A lysine, set beside a proline between two cysteines, is the most distinctive residue of this site on thioredoxin from Motilimonas pumila. Our binder is a nanobody. Every structure and binding outcome here comes from computation, and none from measurement.

The target reads: MMKKLILLFLLSFQAHAELNADMSVFFSYRCKPCEIMKQHLDTFAAKHQVDIHYIEVEQHPELCQQYRVTATPTLFVGEQKVEMKGLQSFQQLDQELLAMLAHLD

The starting nanobody reads: QVQLVETGGGLVQAGGSLRLSCATSGFTSSPDFVGWYRQAPGKERELVASIIFGDLILYADSVKGRFTISRDNAKNTISLEMNSLKPDDTAVYYCNIYTYGRGGTDNWGQGTQVTVSS

Backbone model:
Amino acid sequence: MMKKLILLFLLSFQAHAELNADMSVFFSYRCKPCEIMKQHLDTFAAKHQVDIHYIEVEQHPELCQQYRVTATPTLFVGEQKVEMKGLQSFQQLDQELLAMLAHLD
Amino acid sequence: QVQLVETGGGLVQAGGSLRLSCATSGFTSSPDFVGWYRQAPGKERELVASIIFGDLILYADSVKGRFTISRDNAKNTISLEMNSLKPDDTAVYYCNIYTYGRGGTDNWGQGTQVTVSS
Repeated sequence: MMKKLILLFLLSFQAHAELNADMSVFFSYRCKPCEIMKQHLDTFAAKHQVDIHYIEVEQHPELCQQYRVTATPTLFVGEQKVEMKGLQSFQQLDQELLAMLAHLD
Repeated sequence: QVQLVETGGGLVQAGGSLRLSCATSGFTSSPDFVGWYRQAPGKERELVASIIFGDLILYADSVKGRFTISRDNAKNTISLEMNSLKPDDTAVYYCNIYTYGRGGTDNWGQGTQVTVSS
């Protein structure tokens, strides 16, 4: 009885969602910056063989709350939010993404 | 209220250049997206060039290396420098500003005609 209760409690605790792709992108279907970013990131992902998980924010409100996502697009490498402030080109973004991806391992 | 007015369109021979300008007024914060779209007769409106999050620039493949988008926030102007123009560049060109938020606010100019003759 006690072992089954502990297992059920652990399973309930582990129902907490996590970001488990190389990159995750929170987006919205009616978001013009999201369309531009997706266009770029699809090319980036193909070139560098990166797994990207796209998360639609209206379908996943609990993930937005958990990861403090308040605007779209918001990019993560692993569990780390990509800082967009100060980036001035897609080349600079790619360099930052590659640096962050190298630290996942 | 945001207002967008395009100028600089016209007739030009293939290989020529044009500079489009979009005068903007009435917005109170930096937009999350500024861009140029074009629509040729019988075709869907397509993105030509855009700037997001400050200076992140994207071009359509068909205009890379020939077109340059820029923005001057002090003058409230978005520009499209078009070089090496081709007949396939013939379209109405629209300036667009998008401000992110729940519901998003999308603002369009009335368009300016660009005609490239062979």

Numbering runs sequentially along each chain, with no antibody scheme. Substitutions are always in the binder, and each step starts from the best design so far, the parent.

We begin with no reliably placed binder, and so no contacts to consult. Could Tyr100 to Lys and Asp106 to Ser, both in CDR3, cost it some grip on the target?

Prediction: Yes, the modelled grip loosens, and we keep the starting design. The variant has no reliable placement either, so contacts cannot tell us why.

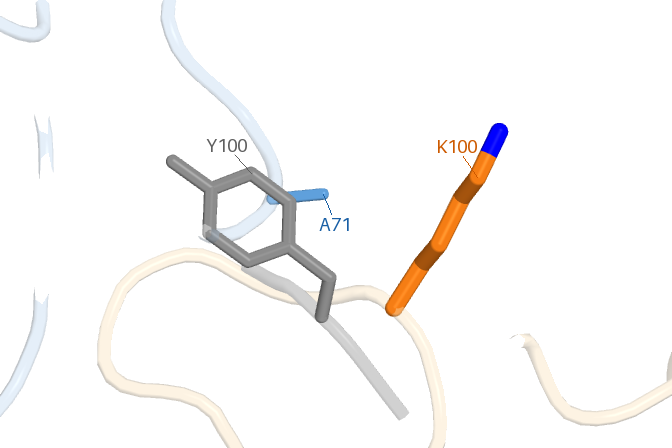
Tyr100 to Lys is overlaid near target Ala71, with the old side chain gray, the new one orange and target residues blue. The close-ups each come from a single predicted structure, whose polar contacts are dashed; the text counts only contacts that most of the models share.

Turn to CDR2, still without contacts to guide you. Compared with the parent, does Phe53 to Ile improve binding?

Prediction: Yes, predicted binding improves, and Ile53 is carried forward. The nanobody now takes a definite position, with Ile53 against target Pro73 and Met84. This nonpolar patch probably accommodates a compact side chain more easily than an aromatic ring.

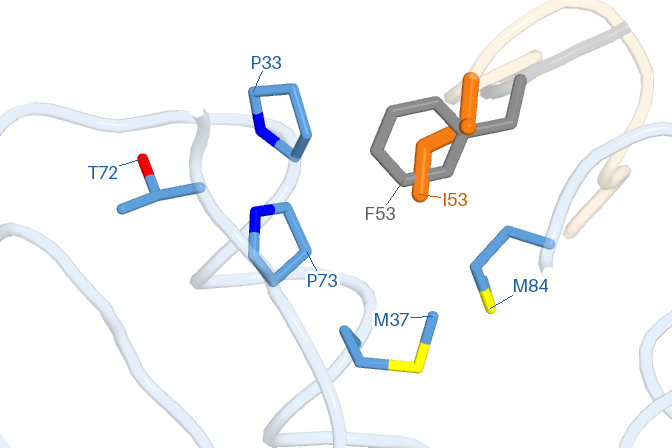
Phe53 to Ile is shown among target Pro33, Met37, Pro73 and Met84.

The binder's Tyr100 only grazes target Ser28 and Thr72. Is the interaction likely to be reinforced by Tyr100 to Gln?

Prediction: Yes, likely reinforced, and this becomes the parent. Gln100 makes a hydrogen bond to the backbone of target Thr72. A flexible amide seems able to reach a polar partner that the rigid ring misses.

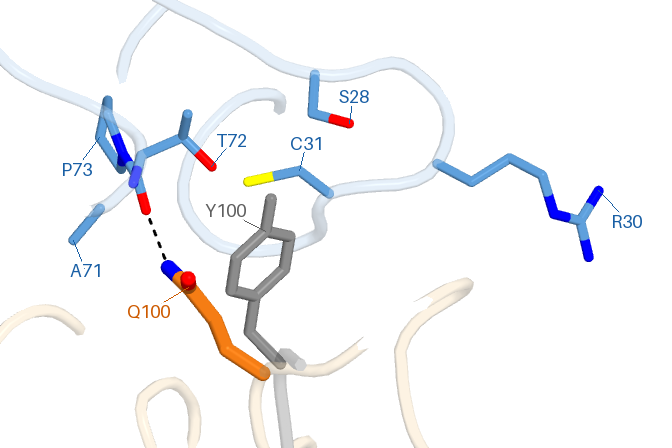
Tyr100 to Gln appears with target Ser28, Arg30, Ala71 and Thr72.

Also in CDR3, Asn96 hydrogen-bonds to our lysine, target Lys32. Could Asn96 to Thr cost the binder some of its hold?

Prediction: Yes, the computed hold loosens, so Asn96 stays. Thr96 has no lasting contact, and the binder's Tyr98 loses its bond to the backbone of target Arg30. Threonine is polar too, but its hydroxyl probably falls short of the lysine.

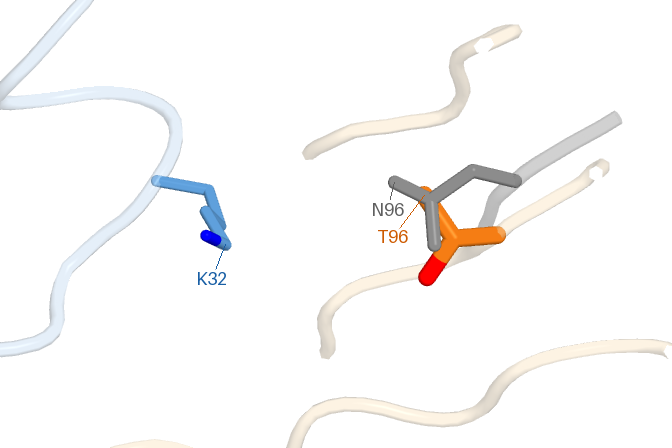
Asn96 to Thr is drawn beside target Lys32.

Now take Ile53 to Asn, Asp55 to Gly, Tyr98 to Trp and Gly103 to His together. Ile53 rests on target Pro73 and Met84, and Asp55 on target Gln88. Tyr98 covers target Cys31, Lys32 and Pro33 and bonds to the backbone of target Arg30, a residue Gly103 skims. Does this version bind better than the parent?

Prediction: No, predicted binding is on a par, and the parent stands. Asn53 keeps only Met84, Gly55 and His103 make glancing contacts, and Trp98 retains the packing without the bond. Gains and losses may cancel, but we cannot separate them.

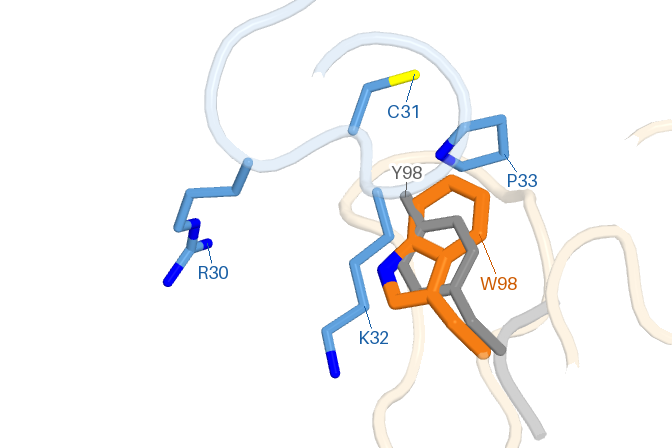
Tyr98 to Trp is shown with target Arg30, Cys31, Lys32 and Pro33.

In CDR2, Leu56 lies against target Leu87, Ser89 and Phe90. Is Leu56 to His likely to reinforce the interaction?

Prediction: No, it is likely undermined severely, and we keep Leu56. The binder can no longer be placed with confidence. A polar ring is presumably a poor partner for the oily leucine and phenylalanine of this patch.

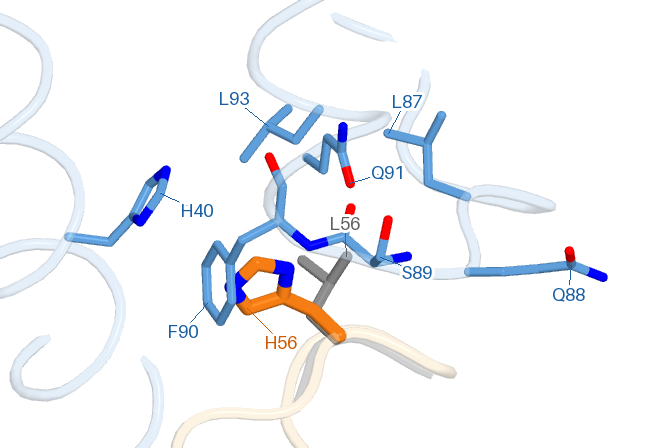
Leu56 to His is overlaid near target Leu87, Ser89 and Phe90.

Phe33, in CDR1, sits on target Lys32, Pro33 and Ile36. Could Phe33 to Asn, combined with Leu56 to His at the patch we just visited, cost the binder some grip?

Prediction: Yes, the modelled grip loosens greatly, and neither substitution is kept. Again there is no dependable placement. Since His56 does that alone, we learn little about Asn33.

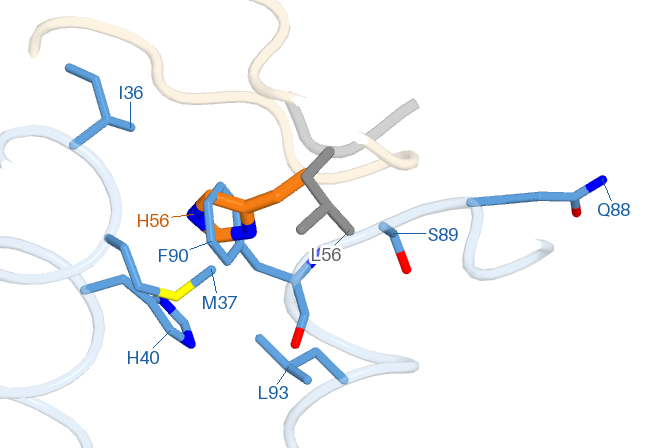
Leu56 to His is overlaid near target Ile36, Met37, Ser89 and Phe90.

The binder's Leu58 leans on target Ile36, while Tyr98 bonds to target Arg30 and covers the stretch from Cys31 to Pro33. Would you say that Leu58 to Asp with Tyr98 to Trp improves on the parent?

Prediction: Yes, computed binding improves, and both are carried forward. Asp58 only brushes target Ile36 and Phe90. Trp98 covers the same stretch without the bond, and the binder's Tyr37 now presses on target Lys32. The broader ring may suit this ridge, but neither substitution is tested alone.

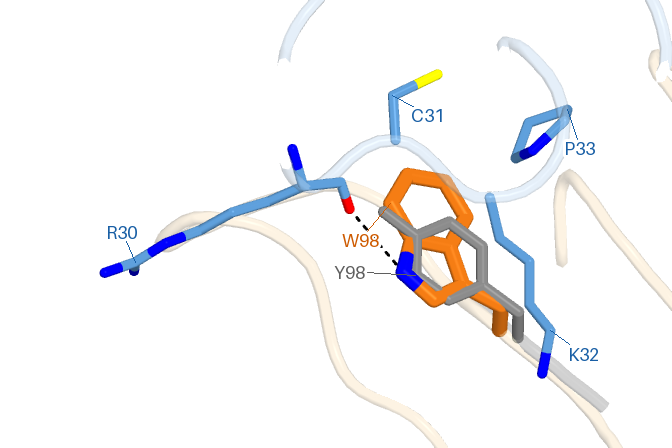
Tyr98 to Trp appears beside target Arg30 through Pro33.

Gly103, in CDR3, scarcely reaches target Arg30. Is the interaction likely to be reinforced by Gly103 to Trp?

Prediction: No, likely left as is, so Gly103 remains. Trp103 spreads over target Val57, Glu58 and Thr70 through Thr72. The backbone of binder Arg102 bonds to target Arg30, and binder Asp106 packs against Lys32 as Tyr37 ceases to. Notice that a larger footprint need not mean better predicted binding.

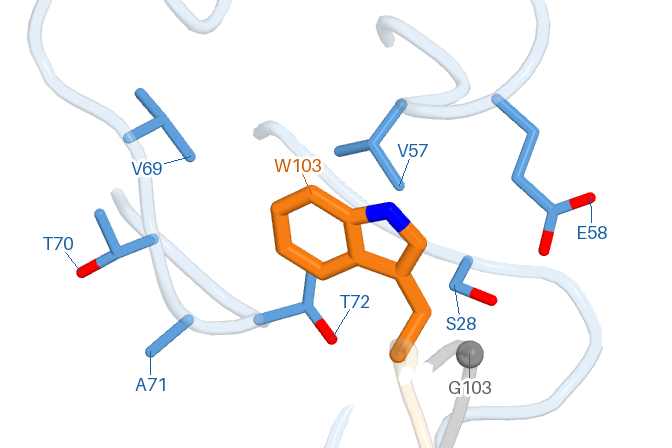
Gly103 to Trp is overlaid near target Val57, Glu58, Thr70, Ala71 and Thr72.

Consider Ile53 to Leu, Asp55 to Glu, Trp98 to Tyr and Gly103 to Val. In this parent, Ile53 meets target Pro33, Pro73 and Met84, and Trp98 covers target Cys31 through Pro33. Asp55 skims target Leu87 through Ser89, as Gly103 does Arg30. Could the set cost some grip?

Prediction: Yes, the expected grip loosens, and the parent stays. Leu53 retains only Pro73, Tyr98 misses Cys31, and Val103 finds no stable partner. Thinner packing may outweigh Glu55 settling on target Gln88 and an added bond from Gln100 to target Thr72.

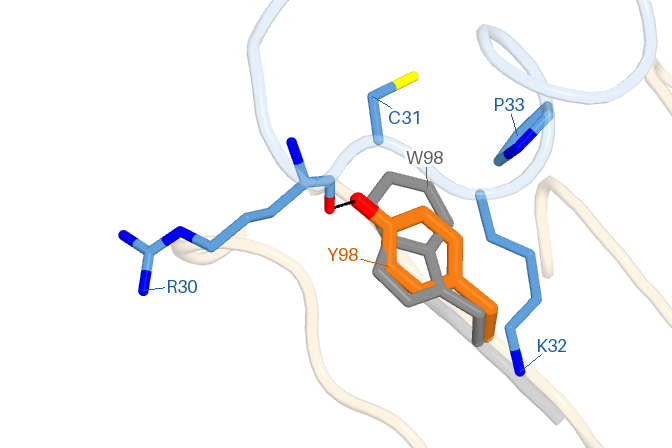
Trp98 to Tyr is drawn with target Arg30 through Pro33.

Thr28, in CDR1, has no regular contact with the target. Can you tell whether Thr28 to Ile improves binding?

Prediction: Modelled binding is on a par, and we keep Thr28. Ile28 also stays clear of the target, which probably explains the indifference, although binder Tyr37 stops packing against target Lys32.

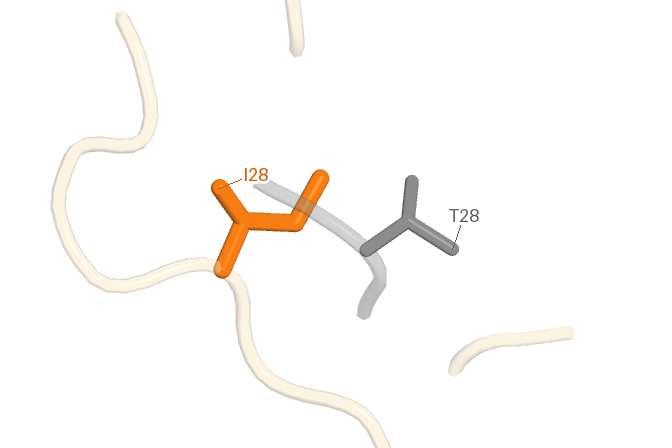
Thr28 to Ile is overlaid, with no target residue near enough to draw.

Return to the binder's Leu56, against target Leu87, Ser89 and Phe90. Is Leu56 to Ile likely to strengthen the interaction?

Prediction: No, it is likely unchanged, and Leu56 stays. Ile56 has the same partners. Elsewhere, gains such as a backbone bond between binder Ile57 and target Gln88 accompany the loss of Tyr37's hold on target Lys32. Set beside histidine, this suggests that nonpolar character matters more here than exact branching.

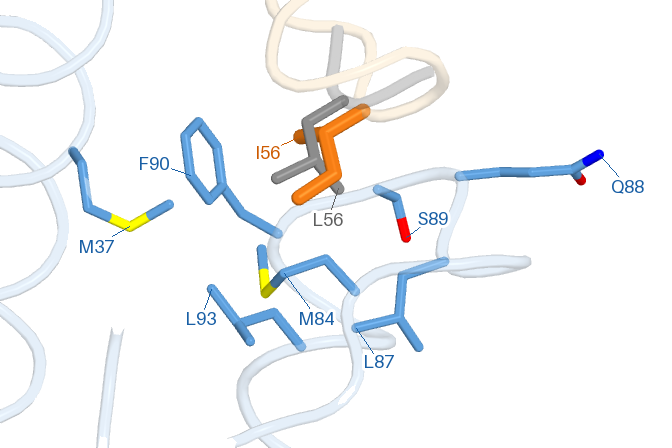
Leu56 to Ile is shown among target Leu87, Gln88, Ser89 and Phe90.

This step combines Asp58 to Thr, Gln100 to Asn, Gly103 to Leu and Gly104 to Glu. Gln100 bonds to the backbone of target Thr72, Asp58 brushes target Ile36 and Phe90, Gly103 grazes target Arg30, and Gly104 has no fixed partner. Could the grip suffer?

Prediction: Yes, the computed grip loosens, and the set is dropped. Yet Asn100 keeps the backbone bond and adds another to Thr72, and Glu104 lies against Arg30. Thr58 stays marginal, Leu103 is out of contact, and binder Tyr37 loses its bond to target Lys32. These contacts do not clearly explain the decline.

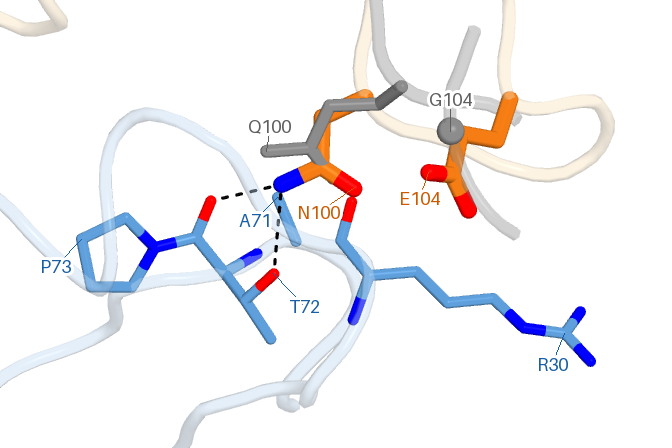
Gln100 to Asn and Gly104 to Glu appear with target Arg30, Ala71, Thr72 and Pro73.

The binder's Ile57 lightly touches target Gln88 and Phe90, and Asn96 bonds to target Lys32. Does Ile57 to Leu with Asn96 to Trp bind better than the parent?

Prediction: No, predicted binding declines sharply, and neither is kept. Trp96 lies on target Lys32 and Pro33 without the bond, while Leu57 just reaches Gln88. The whole binder shifts, taking its Phe33 off Lys32 and its Ile52 off Pro33. Bulk at position 96 is the likelier cause, though the step does not isolate it.

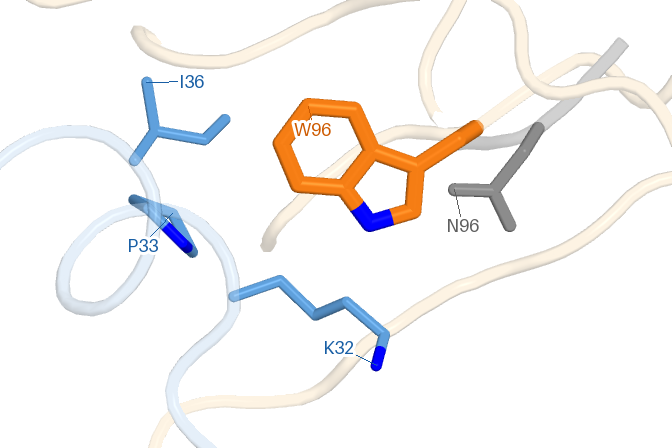
Asn96 to Trp is drawn beside target Lys32, Pro33 and Ile36.

Now try Ile52 to Leu, Asp55 to Thr, Trp98 to Phe and Gln100 to Glu. Ile52 nestles against target Pro33, Ile36 and Phe90, and Asp55 skims target Leu87 through Ser89. Trp98 covers target Cys31 through Pro33, and Gln100 bonds to target Thr72. Is the interaction likely to be reinforced?

Prediction: No, likely undermined, so the parent stands. Leu52 adds target Met37, Thr55 bonds to the backbone of Leu87, and Phe98 keeps the ring's partners. However, Glu100 loses contact and binder Ile53 leaves target Met84. Glutamate lacks glutamine's side-chain hydrogen bond donor, which may contribute.

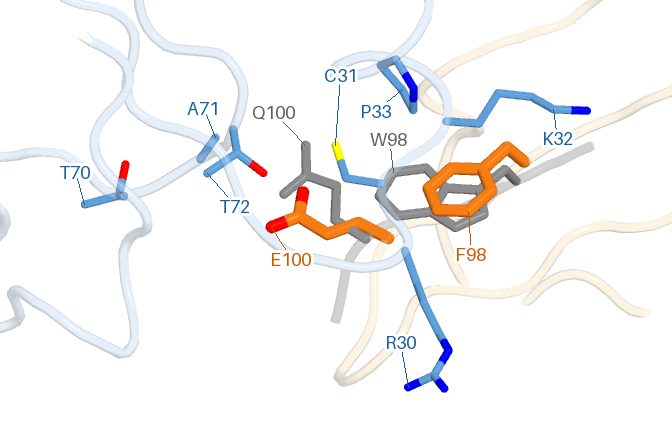
Trp98 to Phe and Gln100 to Glu are shown with target Arg30 through Pro33 and Thr70 through Thr72.

Take Val34 to Leu, Asp58 to Ala, Thr99 to Arg and Gly104 to Ser. Only Asp58 has even light contact, with target Ile36 and Phe90. Could these substitutions cost the binder some grip?

Prediction: No, the modelled grip tightens, and all are carried forward. Ala58 brushes the same residues, and the others still have no lasting contact. Binder Gln100 gains a further bond to target Thr72, while Tyr37 lets go of target Lys32. Removing a charge beside nonpolar residues may help, as may subtle loop adjustments, but the credit belongs to the set.

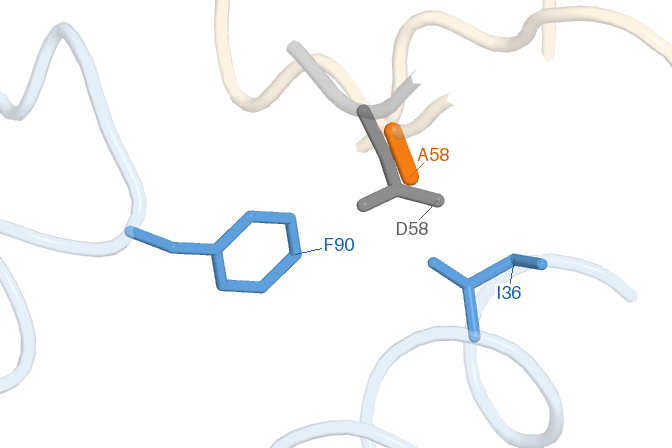
Asp58 to Ala appears near target Ile36 and Phe90.

The binder's Phe33 now rests on target Lys32 and Pro33, and Ser50 just reaches target Ile36. Do Phe33 to Met and Ser50 to Ile improve binding over the parent?

Prediction: No, expected binding declines, and the parent stays. Met33 keeps the ring's partners, both new side chains pack against Ile36, and binder Gln100 loses its packing on target Ala71. The contacts offer no clear explanation, though a flat ring may fit the proline better than a flexible chain does.

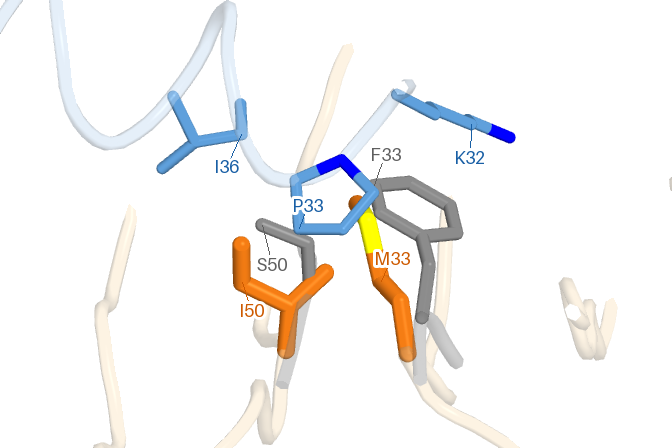
Phe33 to Met and Ser50 to Ile are drawn with target Lys32, Pro33 and Ile36.

That parent is the best design overall, with a confidently modelled interface and far better predicted binding than the start. It carries Val34 to Leu, Phe53 to Ile, Leu58 to Ala, Tyr98 to Trp, Thr99 to Arg, Tyr100 to Gln and Gly104 to Ser.

Its sequence reads: QVQLVETGGGLVQAGGSLRLSCATSGFTSSPDFLGWYRQAPGKERELVASIIIGDLIAYADSVKGRFTISRDNAKNTISLEMNSLKPDDTAVYYCNIWRQGRGSTDNWGQGTQVTVSS

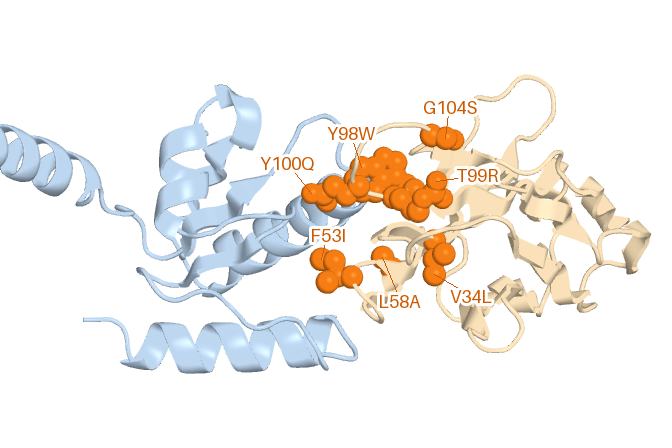
The whole final complex shows the target in pale blue and the binder in pale orange, with side chains that differ from the start as orange spheres.

So what does this target want? Around its Lys32 and Pro33, the predictions favor aromatic rings backed by polar partners. The binder's Phe33 and Trp98 supply the packing, and in the final model Trp98 also bonds to the backbone of target Arg30. Binder Asn96 hydrogen-bonds to the lysine, and Asp106 forms a salt bridge with it. Nearby, glutamine is favored at binder position 100, where it bonds to target Thr72.

From CDR2, the predictions favor branched nonpolar side chains: Ile52 against target Pro33, Ile36 and Phe90, Ile53 against target Pro73 and Met84, and leucine or isoleucine at 56 against target Leu87 and Phe90. They argue against histidine at binder position 56 and threonine at 96 and, less certainly because other substitutions came along, against tryptophan at 96 or a charge at 100. Extra contact alone, as with tryptophan at 103, brings no predicted gain.